Reshaping a minibinder against a glutathione S-transferase family protein

The starting design is a 70-residue minibinder that lies mainly with its second helix against a largely helical surface of the target, a glutathione S-transferase family protein from Rhodobacterales. All structures and binding effects described here come from computation, not from experiment.

Target sequence: MSSFDFYFARSGNSLRAAIALELAEVPVRRHLLDLSTAEHNNDWFKKITPAGHVPVLHIHQKDGRDLVLTQSGAIMDHVLGERRPELWPENTLDRANCTAMVHNAISDIAVQNTLARYLAHEPNAANLVLERMWTSLYAAFGPLQNAPYLCGDTPTIADFAHFPVVYMRAPHLRSIPRAAHVIKWLDRMAQTDPVATAIEYAGVQIKG

Starting design: MARRFDDDDDEDYEKFKRKAREIQREAEEAAESADDDSDDSREEREEIYEDALDEMESAWAEYFFARLSK

In silico complex, binder last:
């Protein structure tokens, strides 16, 4: 039986991995790092992962093999792929679209979110990055006008991949009547037990 | 007549682009006024830039999601 150490912070990427762990019902030893004191740069954490990034899932197999698994999307695939296969569409083209949506959430939204924050002291550059991020967010959320989830009538890995960064934007969207379909989706997602539990320990505190 | 809808869309984009540039300029000016080596000034500059980032996000949220309804 494998055992797991989960290293995380209150960040969108960590929340994505935390949601996956709760959906998979995988018990983990939780290790909260404080990014405000740069704990992720400490020597002890750099020995686990030299890049010093969170989230990390350290997997210990009973035969003594282990893996330090990085990347929130890879953690999702690993813990959910066999445990919750219904989160991927069965139809080949629907699955391809769902996979494209997961890449949108990570590569076109989450990466841009992180980059904009790193570039905050360069407002012109940060603004260009934000324009790209909001373009991708807007395009990804068109389907919610006709369906309760991003890929149809049931949630998929695409919904859980998008949730953290869009949840962080709830204060910006809640005051916009024409964004109500996104807010309804956020509320629906946040009220499910696995997501609510993950928000409690790994969610970024949002204003209002 | 149909060109007015296209012109309105272009005008909205340029309006919010100018709004974002104004937020940028105001943040740079405020940060310049707080520019010394003290820890208090560095924290003030960081807060100025984080507030500007938040305002830029609100501007883009309004542009993109108000546009959906037009």
């Amino acid at each position: 039986m494998s055992s797991f150490d989960f290293y995380f912070a209150r960040s969108g990427n960590s929340l994505r991995a935390a949601i996956a762990l709760e959906l998979a019902e995988v018990p983990v030893r939780r290790h909260l790092l404080d990014l405000s004191t740069a704990e992720h740069n400490n020597d002890w954490f750099k020995k686990i992962t030299p890049a010093g990034h969170v989230p990390v899932l350290h997997i210990h197999q009973k035969d003594g093999r282990d893996l330090v698994l990085t990347q929130s999307g890879a953690i999702m695939d690993h813990v959910l792929g066999e445990r919750r296969p219904e989160l991927w569409p069965e139809n080949t083209l629907d699955r391809a679209n769902c996979t494209a949506m997961v890449h949108n959430a990570i590569s076109d939204i989450a990466v841009q979110n992180t980059l904009a924050r790193y570039l905050a002291h360069e407002p012109n550059a940060a603004n260009l990055v934000l324009e790209r991020m909001w373009t991708s967010l807007y395009a990804a959320f068109g389907p919610l006008q006709n369906a309760p989830y991003l890929c149809g009538d049931t949630p998929t890995i695409a919904d859980f991949a998008h949730f953290p960064v869009v949840y962080m934007r709830a204060p910006h969207l809640r005051s916009i009547p024409r964004a109500a379909h996104v807010i309804k989706w956020l509320d629906r997602m946040a009220q499910t037990d696995p997501v609510a539990t993950a928000i409690e320990y790994a969610g970024v505190q949002i204003k209002g | 007549m149909a060109r007015r809808f296209d012109d309105d869309d272009d005008e909205d984009y340029e309006k919010f682009k100018r709004k974002a540039r104004e937020i940028q300029r105001e943040a740079e000016e405020a940060a310049e006024s707080a520019d010394d080596d003290s820890d208090d000034s560095r924290e003030e500059r960081e807060e100025i830039y984080e507030d500007a980032l938040d305002e830029m996000e609100s501007a883009w949220a309004e542009y993109f999601f108000a546009r959906l309804s037009k």

Residues numbered up to 70 are the binder's, and those above 100 are the target's. The binder's W60, A61, F64 and F65 gather around target W134, while E50 and E57 form salt bridges with target R117 and R169. From the first helix, Y13 and Q24 reach target E131 and P123. Each trial mutates the best design so far and is compared with it.

1. After S58A, the predicted affinity for the target is lower. This second-helix serine donates or accepts a hydrogen bond at target H172, whereas alanine can only rest against the ring. The lost bond may explain the drop, although binder F65 also slips off W134 and L137. The starting design stays.

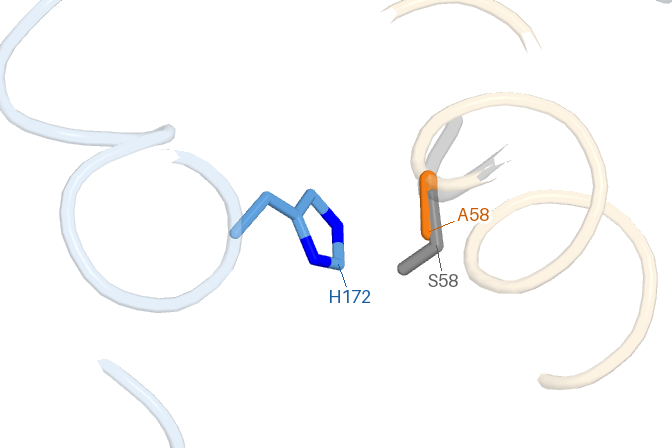
S58A beside target H172, with the old side chain in gray, the new one in orange and the target in blue. Each close-up shows one of several predicted models, with close polar atoms joined by dashes; a bond that most other predictions lack is treated as absent in the text.

2. Computationally, the binder carrying F64Q and S69P compares unfavorably with the best design so far. Glutamine still meets target W134 and Y138 and adds a hydrogen bond to T135, but lacks an aromatic ring to set against them. Proline, a poor helix former, keeps little of serine's contact with R178. Either could be responsible, and both are dropped.

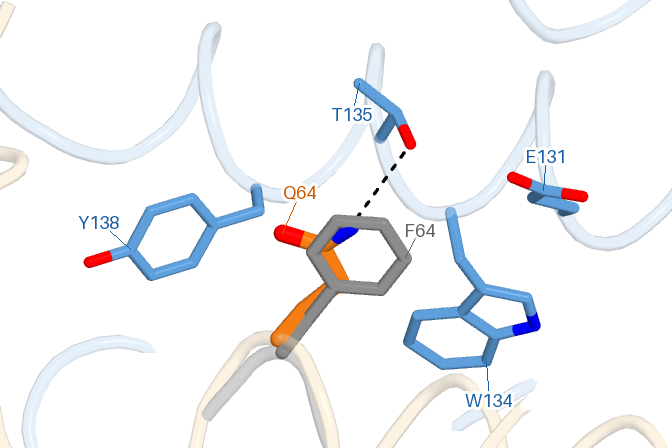
F64Q among target E131, W134, T135 and Y138.

3. Grafting A20I onto the first helix improves the modelled grip on the target. Both alanine and isoleucine only graze target N127, so direct contact does not explain the gain. The larger side chain may adjust how the helices sit: binder Q24 gains hydrogen bonds to N124 and the P123 backbone, while Y13 leaves E131. A20I is carried forward.

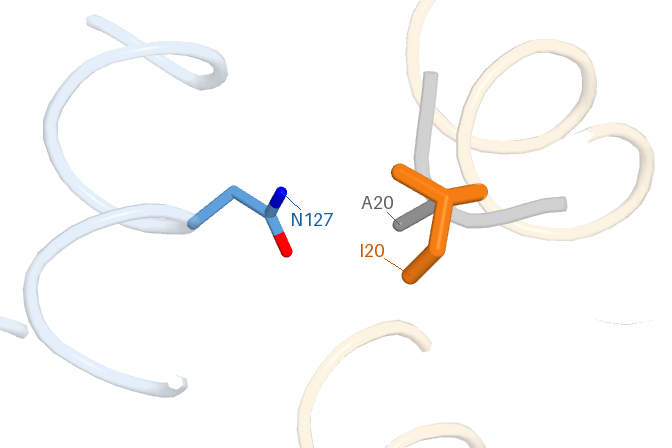
A20I near target N127.

4. After E28N and E57K, the predicted affinity is far lower. The binder can no longer be placed reliably, so its new contacts are unknown. E28 only brushes target P123, but E57 forms salt bridges with R117 and R169. Putting a positive lysine near those arginines is the likelier cause, though it is not tested alone. Neither mutation is kept.

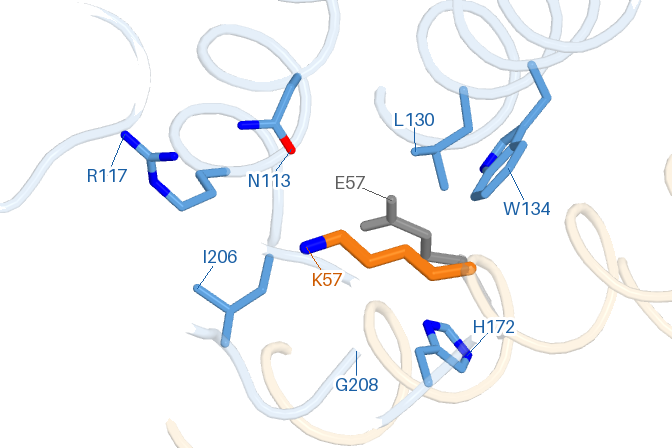
E57K with nearby target residues, including R117, L130, W134 and H172.

5. With A61M and A66K, the binder is computed to bind more favorably than the best design so far. Alanine 61 reaches only target W134, while the long, flexible methionine also meets R169, H172 and L173, plausibly filling unused space. K66 bonds to R178 through a backbone hydrogen bond, where alanine makes only faint contact. Their separate shares are unknown, and both are carried forward.

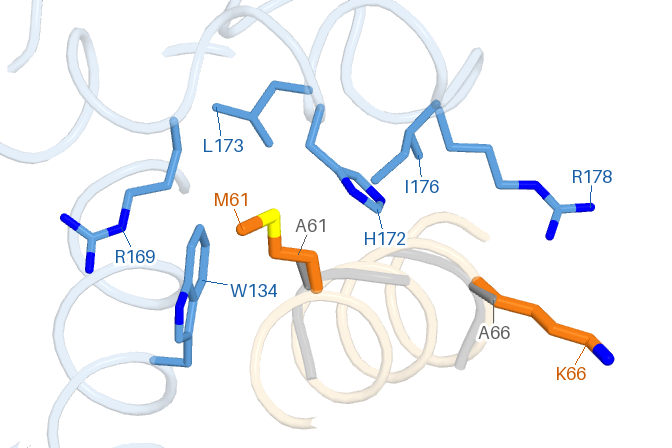
A61M and A66K with target W134, R169, H172, L173, I176 and R178.

6. Introducing Q24L and W60F greatly loosens the predicted grip. Leucine lies against target P123 and N124 but cannot make glutamine's hydrogen bonds to them. Phenylalanine preserves tryptophan's packing on L130, E131 and W134, but has no ring NH to bond with N127. Both remove polar links, a plausible reason for the loss, and both are discarded.

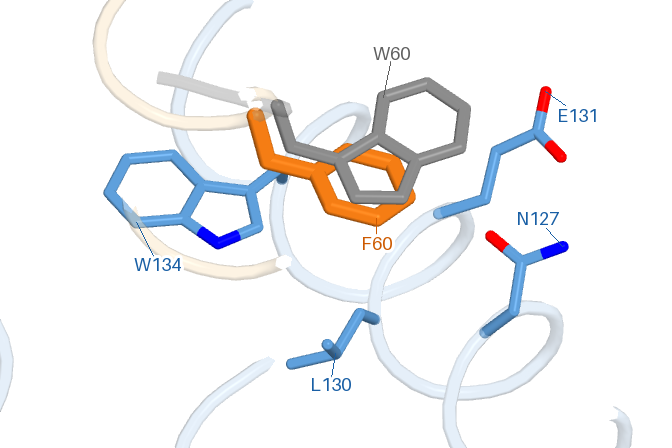
W60F against target N127, L130, E131 and W134.

7. After L68A, the expected affinity is about the same. Near the end of the second helix, alanine touches target Y138 as leucine does, suggesting that the extra bulk adds little in this design. L68 stays.

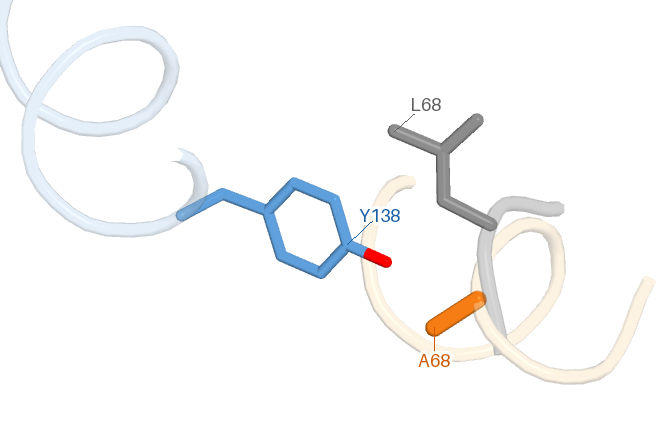
L68A next to target Y138.

8. Computationally, the binder carrying E57Y fares far worse than the best design so far. Tyrosine keeps the packing on target L130, W134 and R169 and adds M133, but forfeits the salt bridge to R169 and the hydrogen bond to W134. Together with trial 4, this suggests that the site wants an acid more than added surface. E57 stays.

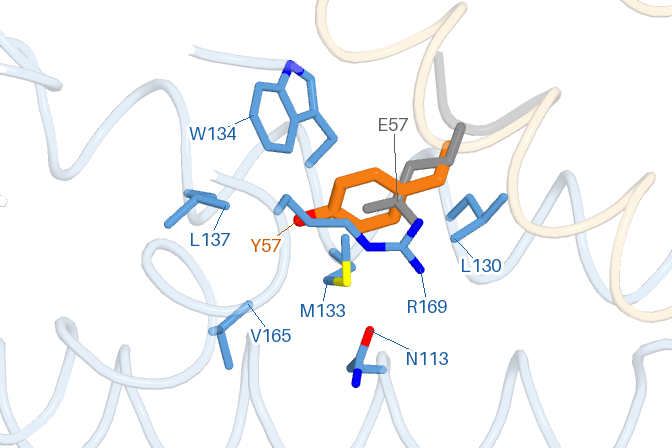
E57Y among target residues including L130, M133, W134 and R169.

9. Adding F64K and K66A weakens the modelled hold on the target. Like glutamine before it, lysine 64 hydrogen-bonds to target T135 but gives up the ring beside W134 and Y138. Alanine 66 loses the backbone bond to R178. The pattern points to an aromatic preference at 64, though a second mutation clouds both trials. Neither change is kept.

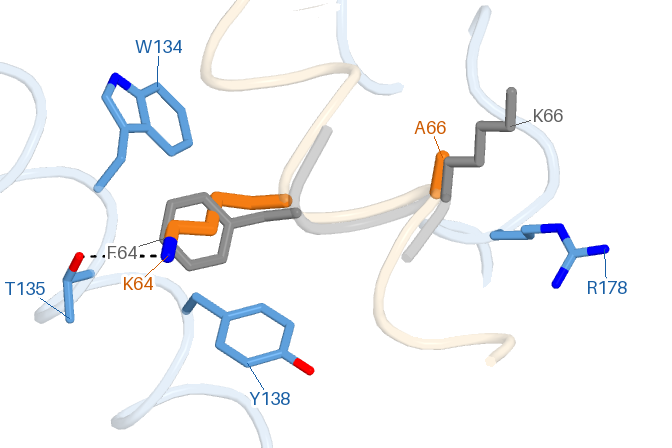
F64K and K66A with target W134, T135, Y138 and R178.

10. After L53V and S58E, the predicted affinity is essentially unchanged. The shorter valine retains target R117 and A120 but loses A116 and L130. Glutamate 58 leans on H172 without serine's hydrogen bond, and binder E57 regains its salt bridge to R117. The changes may be individually mild or may cancel, and neither is adopted.

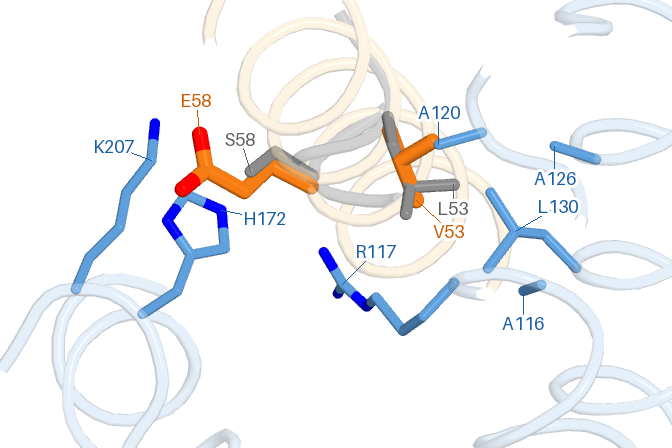
L53V and S58E with target residues including A116, R117, A120, L130 and H172.

11. With W60E and K66I, computed binding is far poorer than for the best design so far. Glutamate loses tryptophan's hydrogen bond to target N127 and its packing on L130 and W134, and brings a negative charge close to E131. Isoleucine 66 hardly reaches R178. Repulsion probably contributes, though the pair is not separated. Both are dropped.

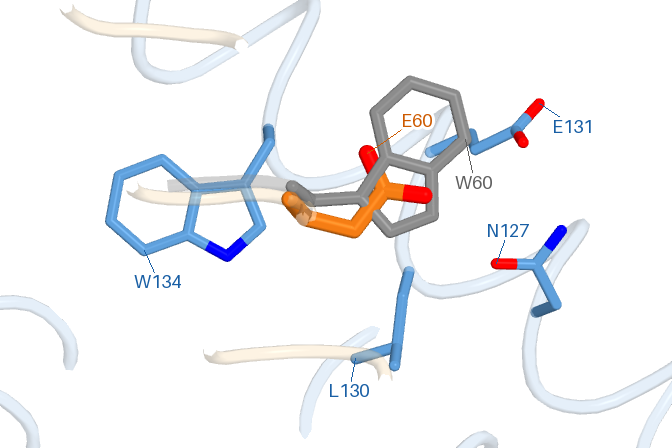
W60E facing target N127, L130, E131 and W134.

12. Grafting on E57D and F65I tightens the predicted grip. The shorter aspartate preserves the salt bridge to target R169 and the hydrogen bond to W134. Isoleucine 65 keeps to L173, I176, R178, A179 and V182, leaving Y138, F141 and H181, while binder F64 gains L137 and F141. A smaller residue at 65 may let its neighbour settle in, but neither mutation can be credited alone. Both are carried forward.

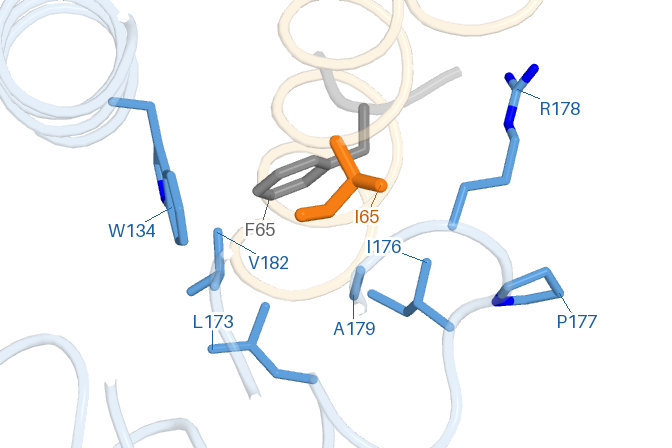
F65I among target residues including L173, I176, R178, A179 and V182.

13. After M61W and L68H, the expected affinity is much lower. Tryptophan reaches target V166 but loses I176, and nearby binder residues shift: D57 no longer packs on W134, and S58 loses its bond to H172. Histidine keeps leucine's contacts with Y138, F141 and Q145 and adds a hydrogen bond to Q145. Crowding by the rigid tryptophan is a plausible but unproven cause. Neither is kept.

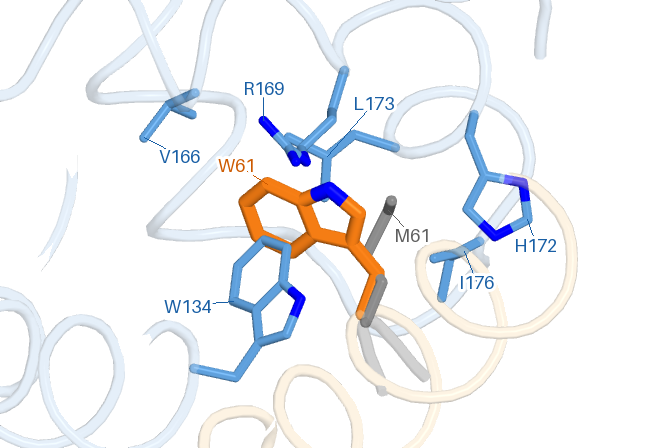
M61W surrounded by target W134, V166, R169, H172, L173 and I176.

14. Computationally, the binder carrying M56Q and W60N performs comparably to the best design so far. Glutamine trades methionine's packing on target P123 for a hydrogen bond to its backbone. Asparagine, though far smaller than tryptophan, still bonds to N127 and touches L130, E131 and W134. Binder F16 and K17 also engage E131, perhaps compensating for the lost bulk. The pair is not adopted.

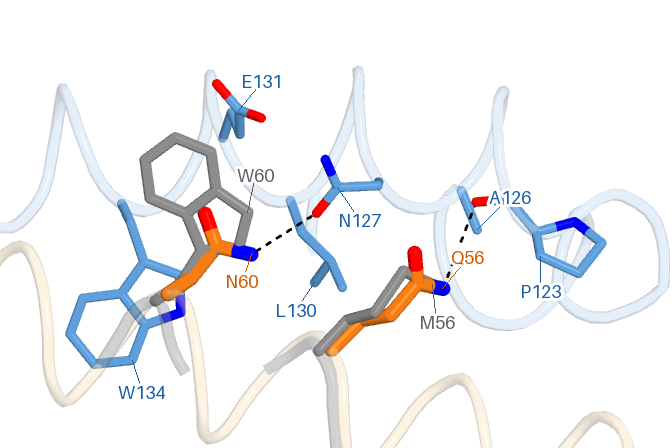
W60N and M56Q with target P123, A126, N127, L130, E131 and W134.

15. Introducing E46D and S58A leaves the modelled grip about where it was. Neither acid at 46 makes lasting contact with the target. Alanine 58 again replaces the hydrogen bond to target H172 with simple packing, without the penalty of trial 1, so that bond's value seems to depend on the rest of the design. Neither is kept.

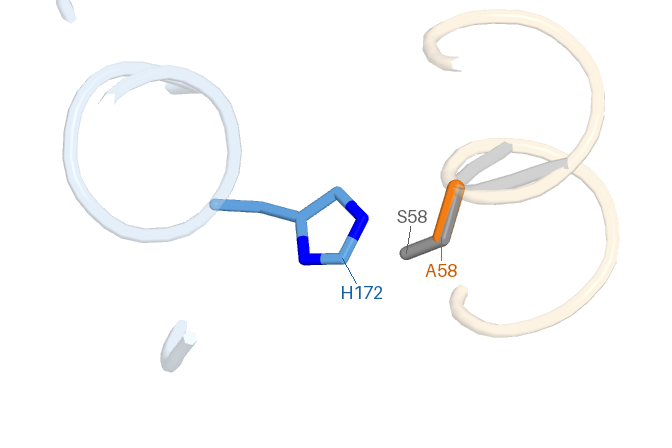
S58A alongside target H172.

16. After W60N alone, the predicted affinity is about the same. The hydrogen bond to target N127 survives, and binder F16 and K17 again meet E131. Phenylalanine and glutamate, each in a paired trial, lack that bond and fare badly, so it may matter more than ring size. W60 stays.

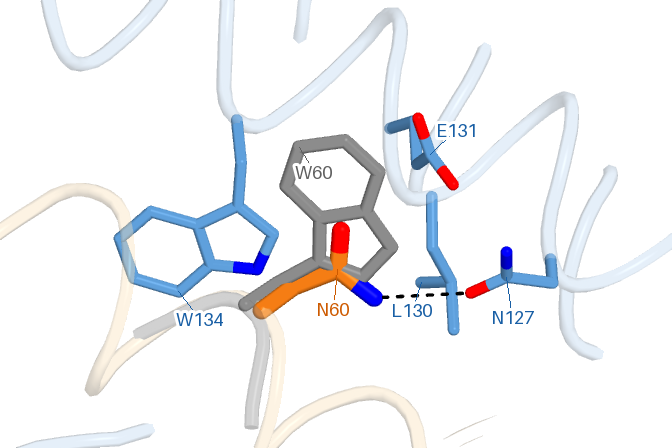
W60N beside target N127, L130, E131 and W134.

The best design overall comes from trial 12 and carries A20I, E57D, A61M, F65I and A66K. It is predicted to bind far better than the start, with a confidently modelled interface.

Final design: MARRFDDDDDEDYEKFKRKIREIQREAEEAAESADDDSDDSREEREEIYEDALDEMDSAWMEYFIKRLSK

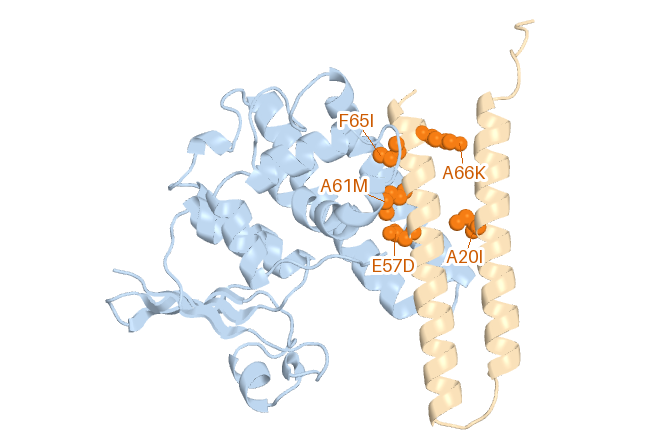
The final complex, with the target in pale blue, the binder in pale orange and the side chains that differ from the start as orange spheres.

The predictions favor a binder whose second helix combines a few polar anchors with well-fitted nonpolar side chains. Position 57 calls for an acid facing target R169 and W134, and position 60 for a hydrogen-bond donor to N127, either tryptophan or asparagine. Judging from paired mutations, flexible methionine suits 61 beside L173, phenylalanine suits 64 against W134 and Y138, and isoleucine suits 65 near I176 and V182. The better designs also have isoleucine at 20, glutamine at 24 and lysine at 66, while 46, 53, 56 and 58 appear more forgiving and 68 tolerates alanine. The predictions argue against lysine or tyrosine at 57 and, less firmly, against phenylalanine or an acid at 60, tryptophan at 61 and polar side chains at 64.